Mutating a nanobody against Immunity protein 50

A phenylalanine, its ring carried on a loop among acidic neighbours, marked the site where a nanobody was modelled on Immunity protein 50 from Actinopolymorpha. All structures and binding effects described here came from computation rather than measurement.

Target sequence: MDESAVLFEGCRPWTEPGASAYEPELLDGRMLHFHEMDLQRIEIEPEQRRLTLWLRWHPDWLPEEIRDSPVARIEPHGARVVDWQEEPVEDLPPGVGREVCGVDFYPPNLLHFQSFNVAFTARVRRVSLAVLPTER

Starting nanobody: QVKLQESGGGLVQPGGSLRLSCASSVPISSFFFMGWYRQAPGKQRELVAGIFLGGRTFYADSVKGRFTISRDDAKNTVFLQMNSLTTEDTAVYYCNAKRTIFFRLQSYWGQGTQVTVSS

Co-folded model of the target and the binder:
């Protein structure tokens, strides 16, 4: 058993040939496109080694087939943030500057997330992905 | 190493139009964002229009309906079409581009091009 292998829940593993973390495939075959979404918040629980990324489709981009579940949640577990970067948000309206601009997975266990002005990299043991009707 | 060069600025009468260009020394597909900021004398620099690699656009409320951002990947250039100009649009316009290199956010700026709207 390869103890360094990352587990993927709720989606096709991002390590498979042709898979994409940025355009992941749900277990029911639906494809998500994270570039259509905005970051709502990041929850960091260091004692549990857990991150939670709460994302929401921009209303103009929400696919008809997923309209009842406009929230996406990426939940890395066994997570250790190894880099965090923010640029100052110059003179932007509230809510602008949260656009998701990248989600990348680099084997064996490195996750990179990029919004307009926030980026982080984390080593992870498990990644859960879900679409939901609401945030918590 | 990355160089952004603005052009197309100048003097124009109110109601007139200008088209700004921002040429990149590297493929613009390498940036997740390109945009135009402007800075008028005595004011803070503000984001005017932007385009993301996925095709989403942003416009400041003051320019919506009058300005259009576009990109031409073959020419490594981003354009800003500015119509119905007013004296409030007078500023130095800066091209900005953002990408991630080795997991670090990198932000690049041009030197600016002056736009002056005056009768």
């Amino acid at each position: 058993m390869d103890e360094s292998a990352v587990l993927f829940e709720g989606c096709r593993p991002w390590t498979e040939p042709g898979a994409s973390a940025y355009e992941p495939e749900l277990l029911d075959g639906r494809m998500l496109h994270f570039h259509e979404m905005d970051l709502q918040r990041i929850e960091i629980e260091p004692e549990q080694r857990r991150l939670t990324l709460w994302l929401r489709w921009h209303p103009d981009w929400l696919p008809e087939e997923i309209r009842d579940s406009p929230v996406a949640r990426i939940e890395p577990h066994g997570a250790r943030v190894v880099d965090w970067q923010e640029e100052p948000v110059e003179d932007l309206p509230p809510g602008v500057g949260r656009e998701v601009c990248g989600v990348d997975f680099y084997p064996p266990n490195l996750l990179h997330f990029q919004s307009f002005n926030v980026a982080f990299t984390a080593r992870v043991r498990r990644v859960s992905l879900a679409v939901l009707p609401t945030e918590r | 190493q990355v160089k952004l060069q603005e052009s197309g600025g100048g003097l124009v009468q109110p109601g007139g139009s200008l088209r700004l260009s921002c040429a990149s020394s590297v493929p613009i597909s390498s940036f997740f964002f390109m945009g135009w900021y402007r800075q008028a004398p005595g004011k803070q620099r503000e984001l005017v229009a932007g385009i993301f690699l996925g095709g989403r656009t942003f416009y400041a409320d003051s320019v919506k309906g009058r300005f259009t951002i576009s990109r031409d990947d073959a020419k490594n250039t981003v354009f800003l079409q500015m119509n119905s100009l007013t004296t409030e649009d007078t500023a130095v316009y800066y091209c900005n581009a953002k990408r991630t290199i080795f997991f670090r956010l990198q932000s690049y700026w041009g030197q600016g091009t002056q736009v002056t709207v005056s009768s």

Residues are numbered sequentially along each chain, not by an antibody scheme. That phenylalanine was the target's Phe116, and at the start the binder's Phe33, Phe52 and Lys98 rested against it. Around it, binder Arg45, Arg56, Lys98 and Arg104 paired with target acids. Each trial was made from the best design so far, called the reference, and compared with it.

Trial 1. S107D, in CDR3, was predicted to bind worse and was dropped. Binder Ser107 had only grazed target Glu87, and with aspartate there the nanobody could not be placed reliably. Repulsion between the neighbouring carboxylates was a plausible cause.

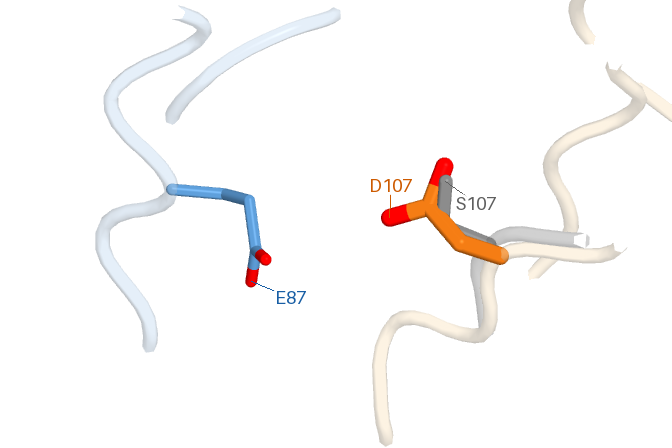
S107D is shown near target Glu87, with the old side chain gray, the new one orange and the target blue. Throughout, dashed lines are the polar contacts of just the one model drawn; only those that persist from model to model count as bonds in the text.

Trial 2. F103M, in CDR3, was predicted to be helpful and gave a new reference. Binder Met103 lay against target Tyr106, Leu110 and His112, just as the phenylalanine had. The unchanged partners did not explain the gain, though a flexible hydrophobic chain may have fitted this strand surface more easily than a rigid ring.

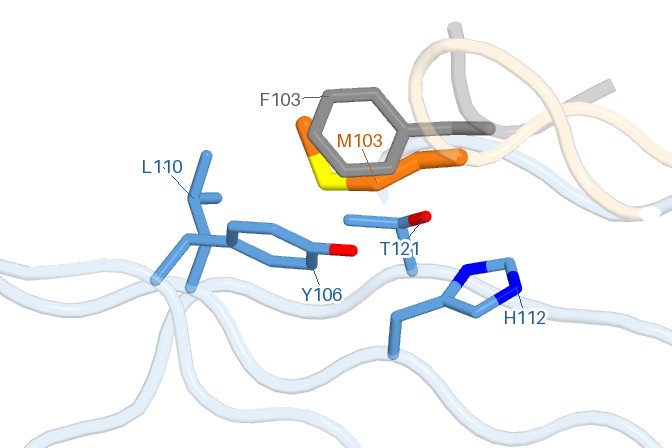
F103M is shown with target Tyr106, Leu110, His112 and Thr121.

Trial 3. K98R, in CDR3, was predicted to be harmless but no improvement, so it was not kept. Like lysine, arginine formed a salt bridge with target Glu87 and leaned on target Phe116. Both offer a positive charge on a long stem, which probably made them interchangeable here.

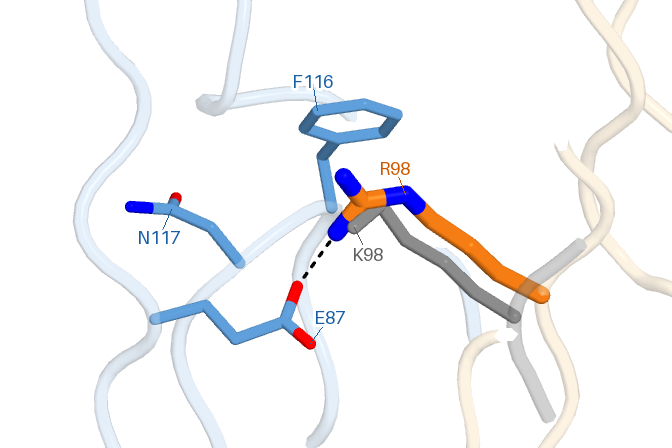
K98R is shown with target Glu87, Phe116 and Asn117.

Trial 4. With F58V, in CDR2, the nanobody was predicted to bind about as well, and the reference stood. Binder Phe58 had covered target Pro93 and Val96, whereas the shorter valine reached only Val96. The contact with the proline apparently added little.

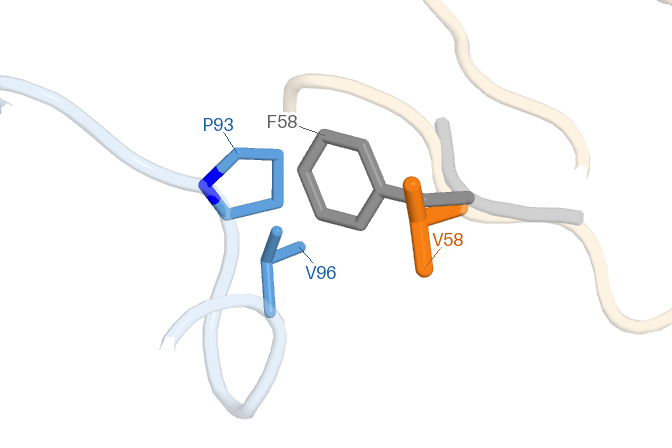
F58V is shown beside target Pro93 and Val96.

Trial 5. L105I, in CDR3, was expected to give a far weaker binder and was discarded. Binder Leu105 had rested on target Glu87 while its backbone hydrogen-bonded to target Gln85. The mutant yielded no trustworthy model of the complex. Isoleucine branches closer to the main chain than leucine, so it may have crowded that backbone bond.

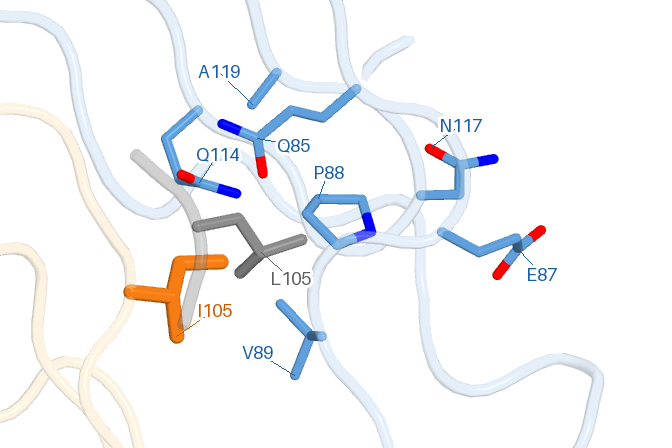
L105I is shown among target residues including Gln85, Glu87, Gln114 and Asn117.

Trial 6. K98R/L105M, both in CDR3, was predicted to bind better, and the pair was carried forward. Binder Arg98 kept the contacts with target Glu87 and Phe116 and added a hydrogen bond to the Phe116 backbone. Binder Met105 preserved the leucine's contacts and also reached target Gln114. Since K98R alone had changed little, the longer, unbranched methionine probably mattered, either by itself or together with the arginine.

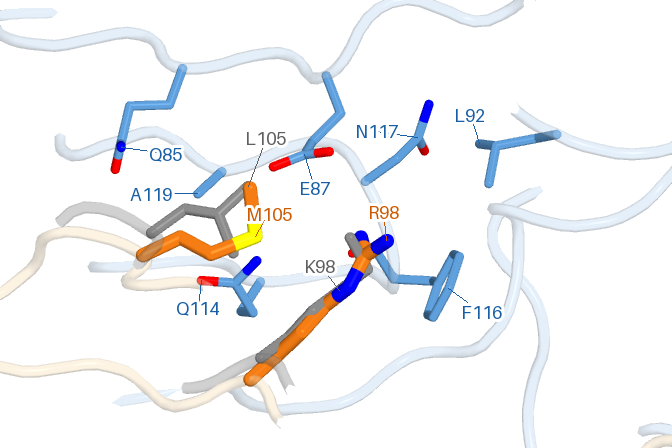
K98R/L105M is shown with target residues including Gln85, Glu87, Gln114 and Phe116.

Trial 7. R98Y, in CDR3, was predicted to be very harmful, so arginine stayed. Tyrosine lay against target Val89 and Phe116 but gave up the Glu87 salt bridge and the bond to the Phe116 backbone. Contacts shifted elsewhere too, with binder Arg56 losing its bond to the backbone of target Met37. Aromatic packing seemed a poor substitute for a flexible, positively charged hydrogen-bond donor.

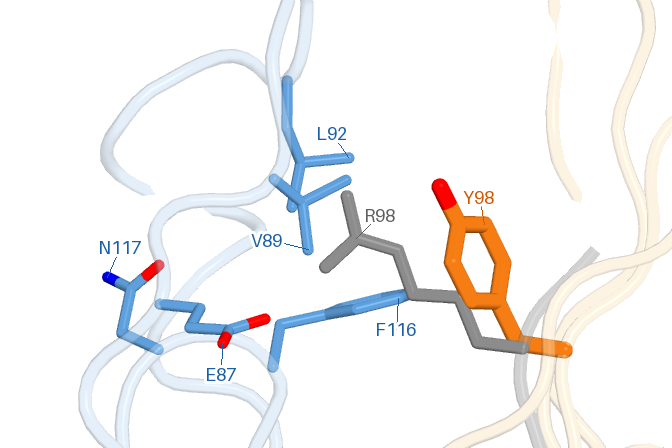
R98Y is shown with target Glu87, Val89, Leu92, Phe116 and Asn117.

Trial 8. The CDR3 mutation R104G was predicted to bind much worse and was set aside. Binder Arg104 had formed a salt bridge with target Asp83 and lain along Gln85, but glycine only brushed that surface. The hydrogen bond from binder Thr100 to target Gln114 also disappeared. Losing the charge pair and loosening the loop could both have contributed.

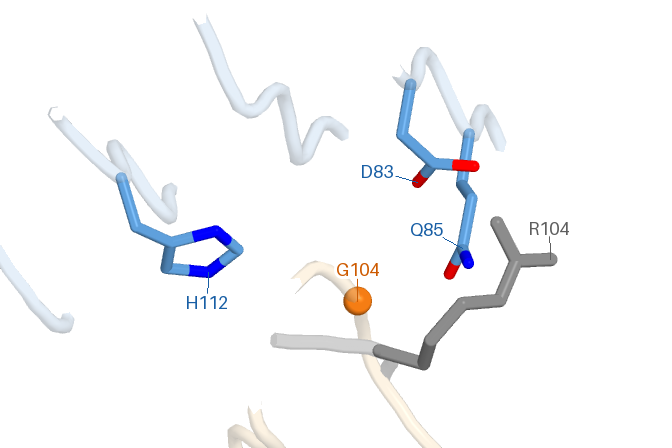
R104G is shown with target Asp83, Gln85 and His112.

Trial 9. F52V, in CDR2, was expected to make a much weaker binder and was not kept. The ring of binder Phe52 had spanned target Glu99, Cys101 and Phe116, and with valine no dependable binding arrangement emerged. The smaller side chain probably could not fill that space.

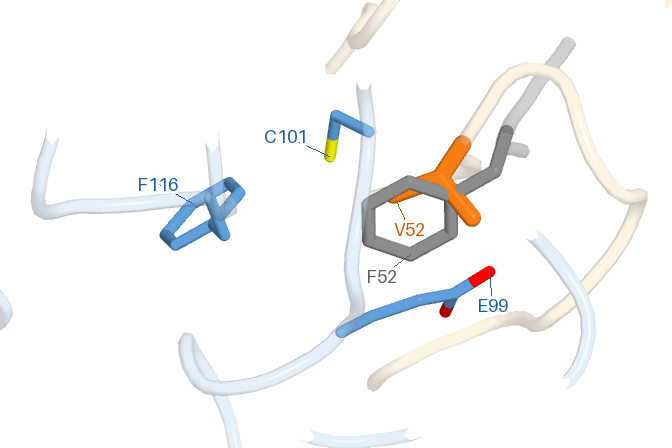
F52V is shown with target Glu99, Cys101 and Phe116.

Trial 10. L53S, in CDR2, was predicted to bind better and became part of the reference. Neither leucine nor serine made lasting contact with the target. Elsewhere, binder Met105 gained packing against target Gln85, while binder Leu47 left target Pro93 and binder Arg98 lost its salt bridge to target Glu87. These shifts did not clearly explain the gain, which may have been an indirect effect of loop shape.

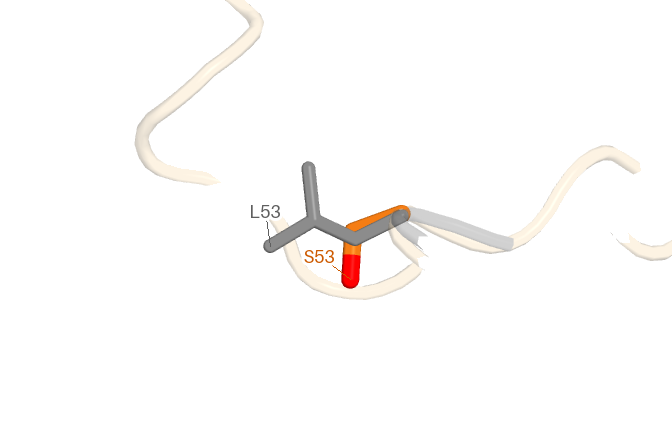
L53S is shown with no target residue near enough to be drawn.

Trial 11. R98W, in CDR3, was predicted to be strongly harmful and was discarded. Binder Arg98 had rested on target Phe116 and bonded to its backbone, whereas the tryptophan variant could not be positioned with confidence. As with tyrosine, a bulky ring seemed ill suited to a place that accepted slender, basic side chains.

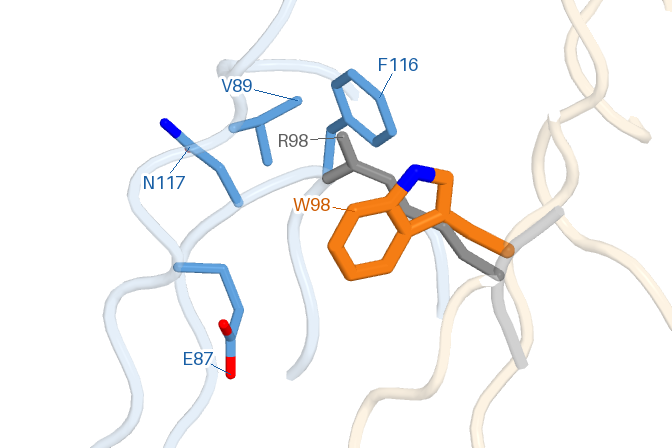
R98W is shown with target Glu87, Val89, Phe116 and Asn117.

Trial 12. G54K/F102N, in CDR2 and CDR3 respectively, was predicted to be neutral, and neither mutation was retained. Binder Lys54 settled against target His35, which glycine had scarcely reached, while binder position 102 had no stable target partner before or after. The salt bridge from binder Arg45 to target Asp91 was lost, as was the packing of binder Met105 on target Gln85, perhaps offsetting the new contact.

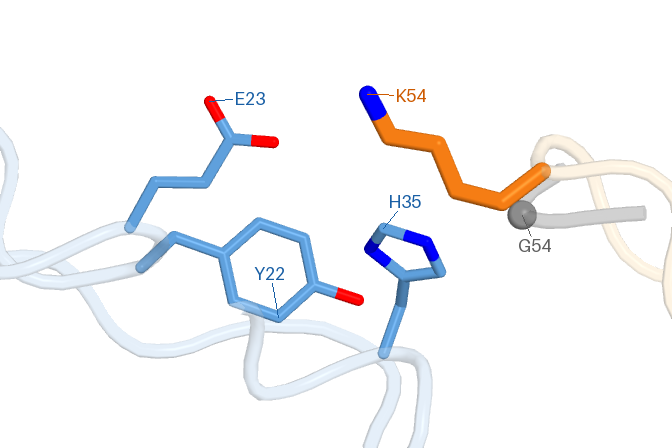
G54K is shown with target Tyr22, Glu23 and His35.

Trial 13. With F32M, in CDR1, the design was predicted to bind far worse, and phenylalanine stayed. Methionine touched the same target residues, Cys101 and Gln114. Binder Arg45 lost its bridge to target Asp91, but that had also happened in the neutral trial 12, so the contacts did not account for the large drop. The flat ring may have given a fit or a loop support that methionine lacked.

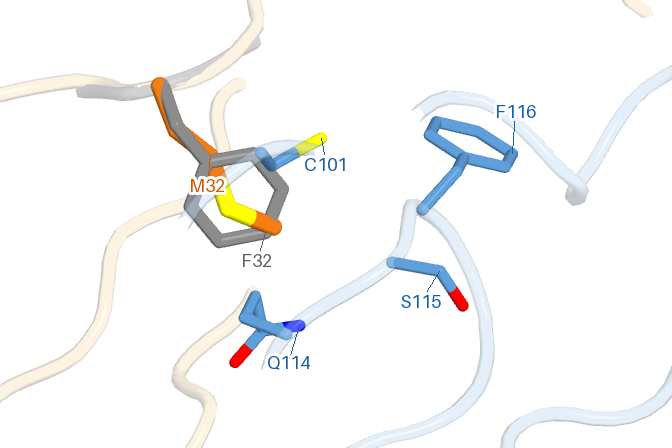
F32M is shown with target Cys101, Gln114, Ser115 and Phe116.

Trial 14. G54K/I101V, in CDR2 and CDR3, was expected to be neither a stronger nor a weaker binder, leaving the reference unchanged. Binder Lys54 again met target His35, and neither side chain at binder position 101 engaged the target consistently. Binder Arg56 and Arg98 gained salt bridges to target Glu99 and Glu87, while binder Arg45 lost its own to Asp91. Surface charge pairs compete with water, which may be why the additions brought no net benefit.

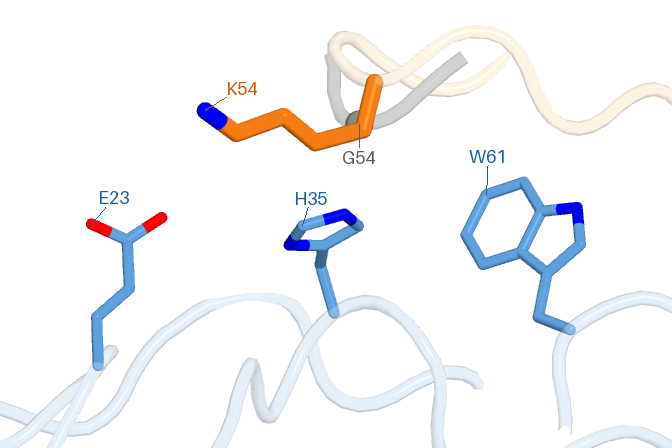
G54K is shown with target Glu23, His35 and Trp61.

Trial 15. F52K, in CDR2, was predicted to be harmful and was dropped. Lysine still touched target Phe116, paired with Glu99 and hydrogen-bonded to the backbones of His35 and Val100, but it no longer covered Cys101. Nearby, binder Arg56 gained a bridge to target Glu99 and lost its links to Met37 and Asp38. The new polar contacts apparently did not repay the loss of the ring and the disturbance to its neighbour.

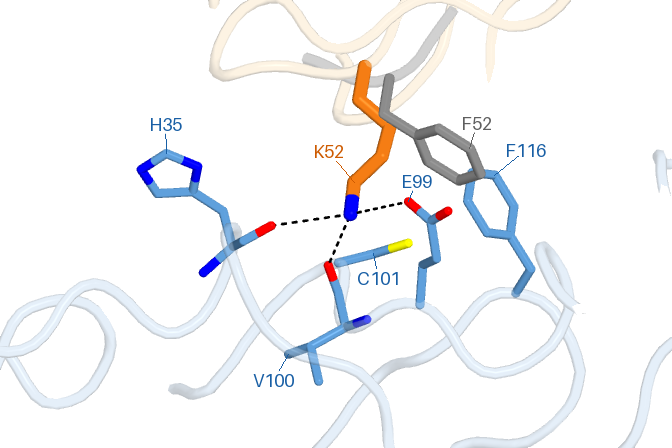
F52K is shown with target His35, Glu99, Val100, Cys101 and Phe116.

The best design overall was the reference from trial 10, carrying L53S/K98R/F103M/L105M. It was predicted to bind far better than the starting nanobody, and its interface was modelled with moderate confidence.

Final nanobody: QVKLQESGGGLVQPGGSLRLSCASSVPISSFFFMGWYRQAPGKQRELVAGIFSGGRTFYADSVKGRFTISRDDAKNTVFLQMNSLTTEDTAVYYCNARRTIFMRMQSYWGQGTQVTVSS

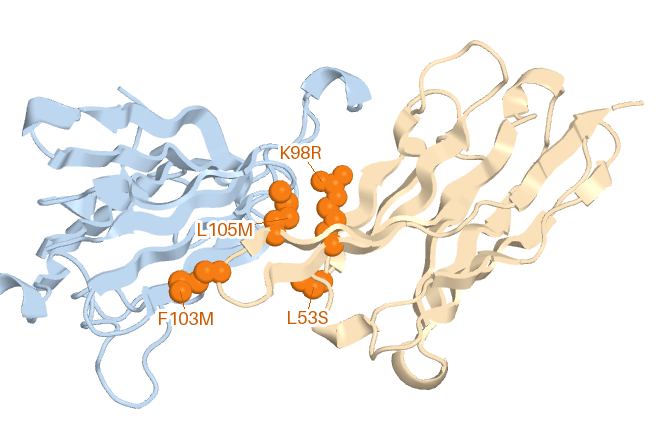
The whole final complex is shown with the target pale blue, the binder pale orange and the side chains that differ from the start as orange spheres.

For this target, the predictions favored an aromatic core, with binder Phe32, Phe52 and the untested Phe33 covering the patch formed by target Cys101, Gln114 and Phe116. Beside it they favored long, basic side chains: binder Arg98 against target Phe116, and Arg104 paired with target Asp83. Binder Arg56 and Thr100, never mutated, supplied polar links to target Asp38 and Gln114. Methionine suited binder position 103, against target Tyr106, Leu110 and His112, and also position 105 when accompanied by Arg98. Serine was preferred to leucine at binder position 53, while positions 54, 58, 101 and 102 tolerated the mutations tried. In the binder, the predictions argued against removing the rings at 32 and 52, and against aromatics at 98, glycine at 104, isoleucine at 105 or aspartate at 107.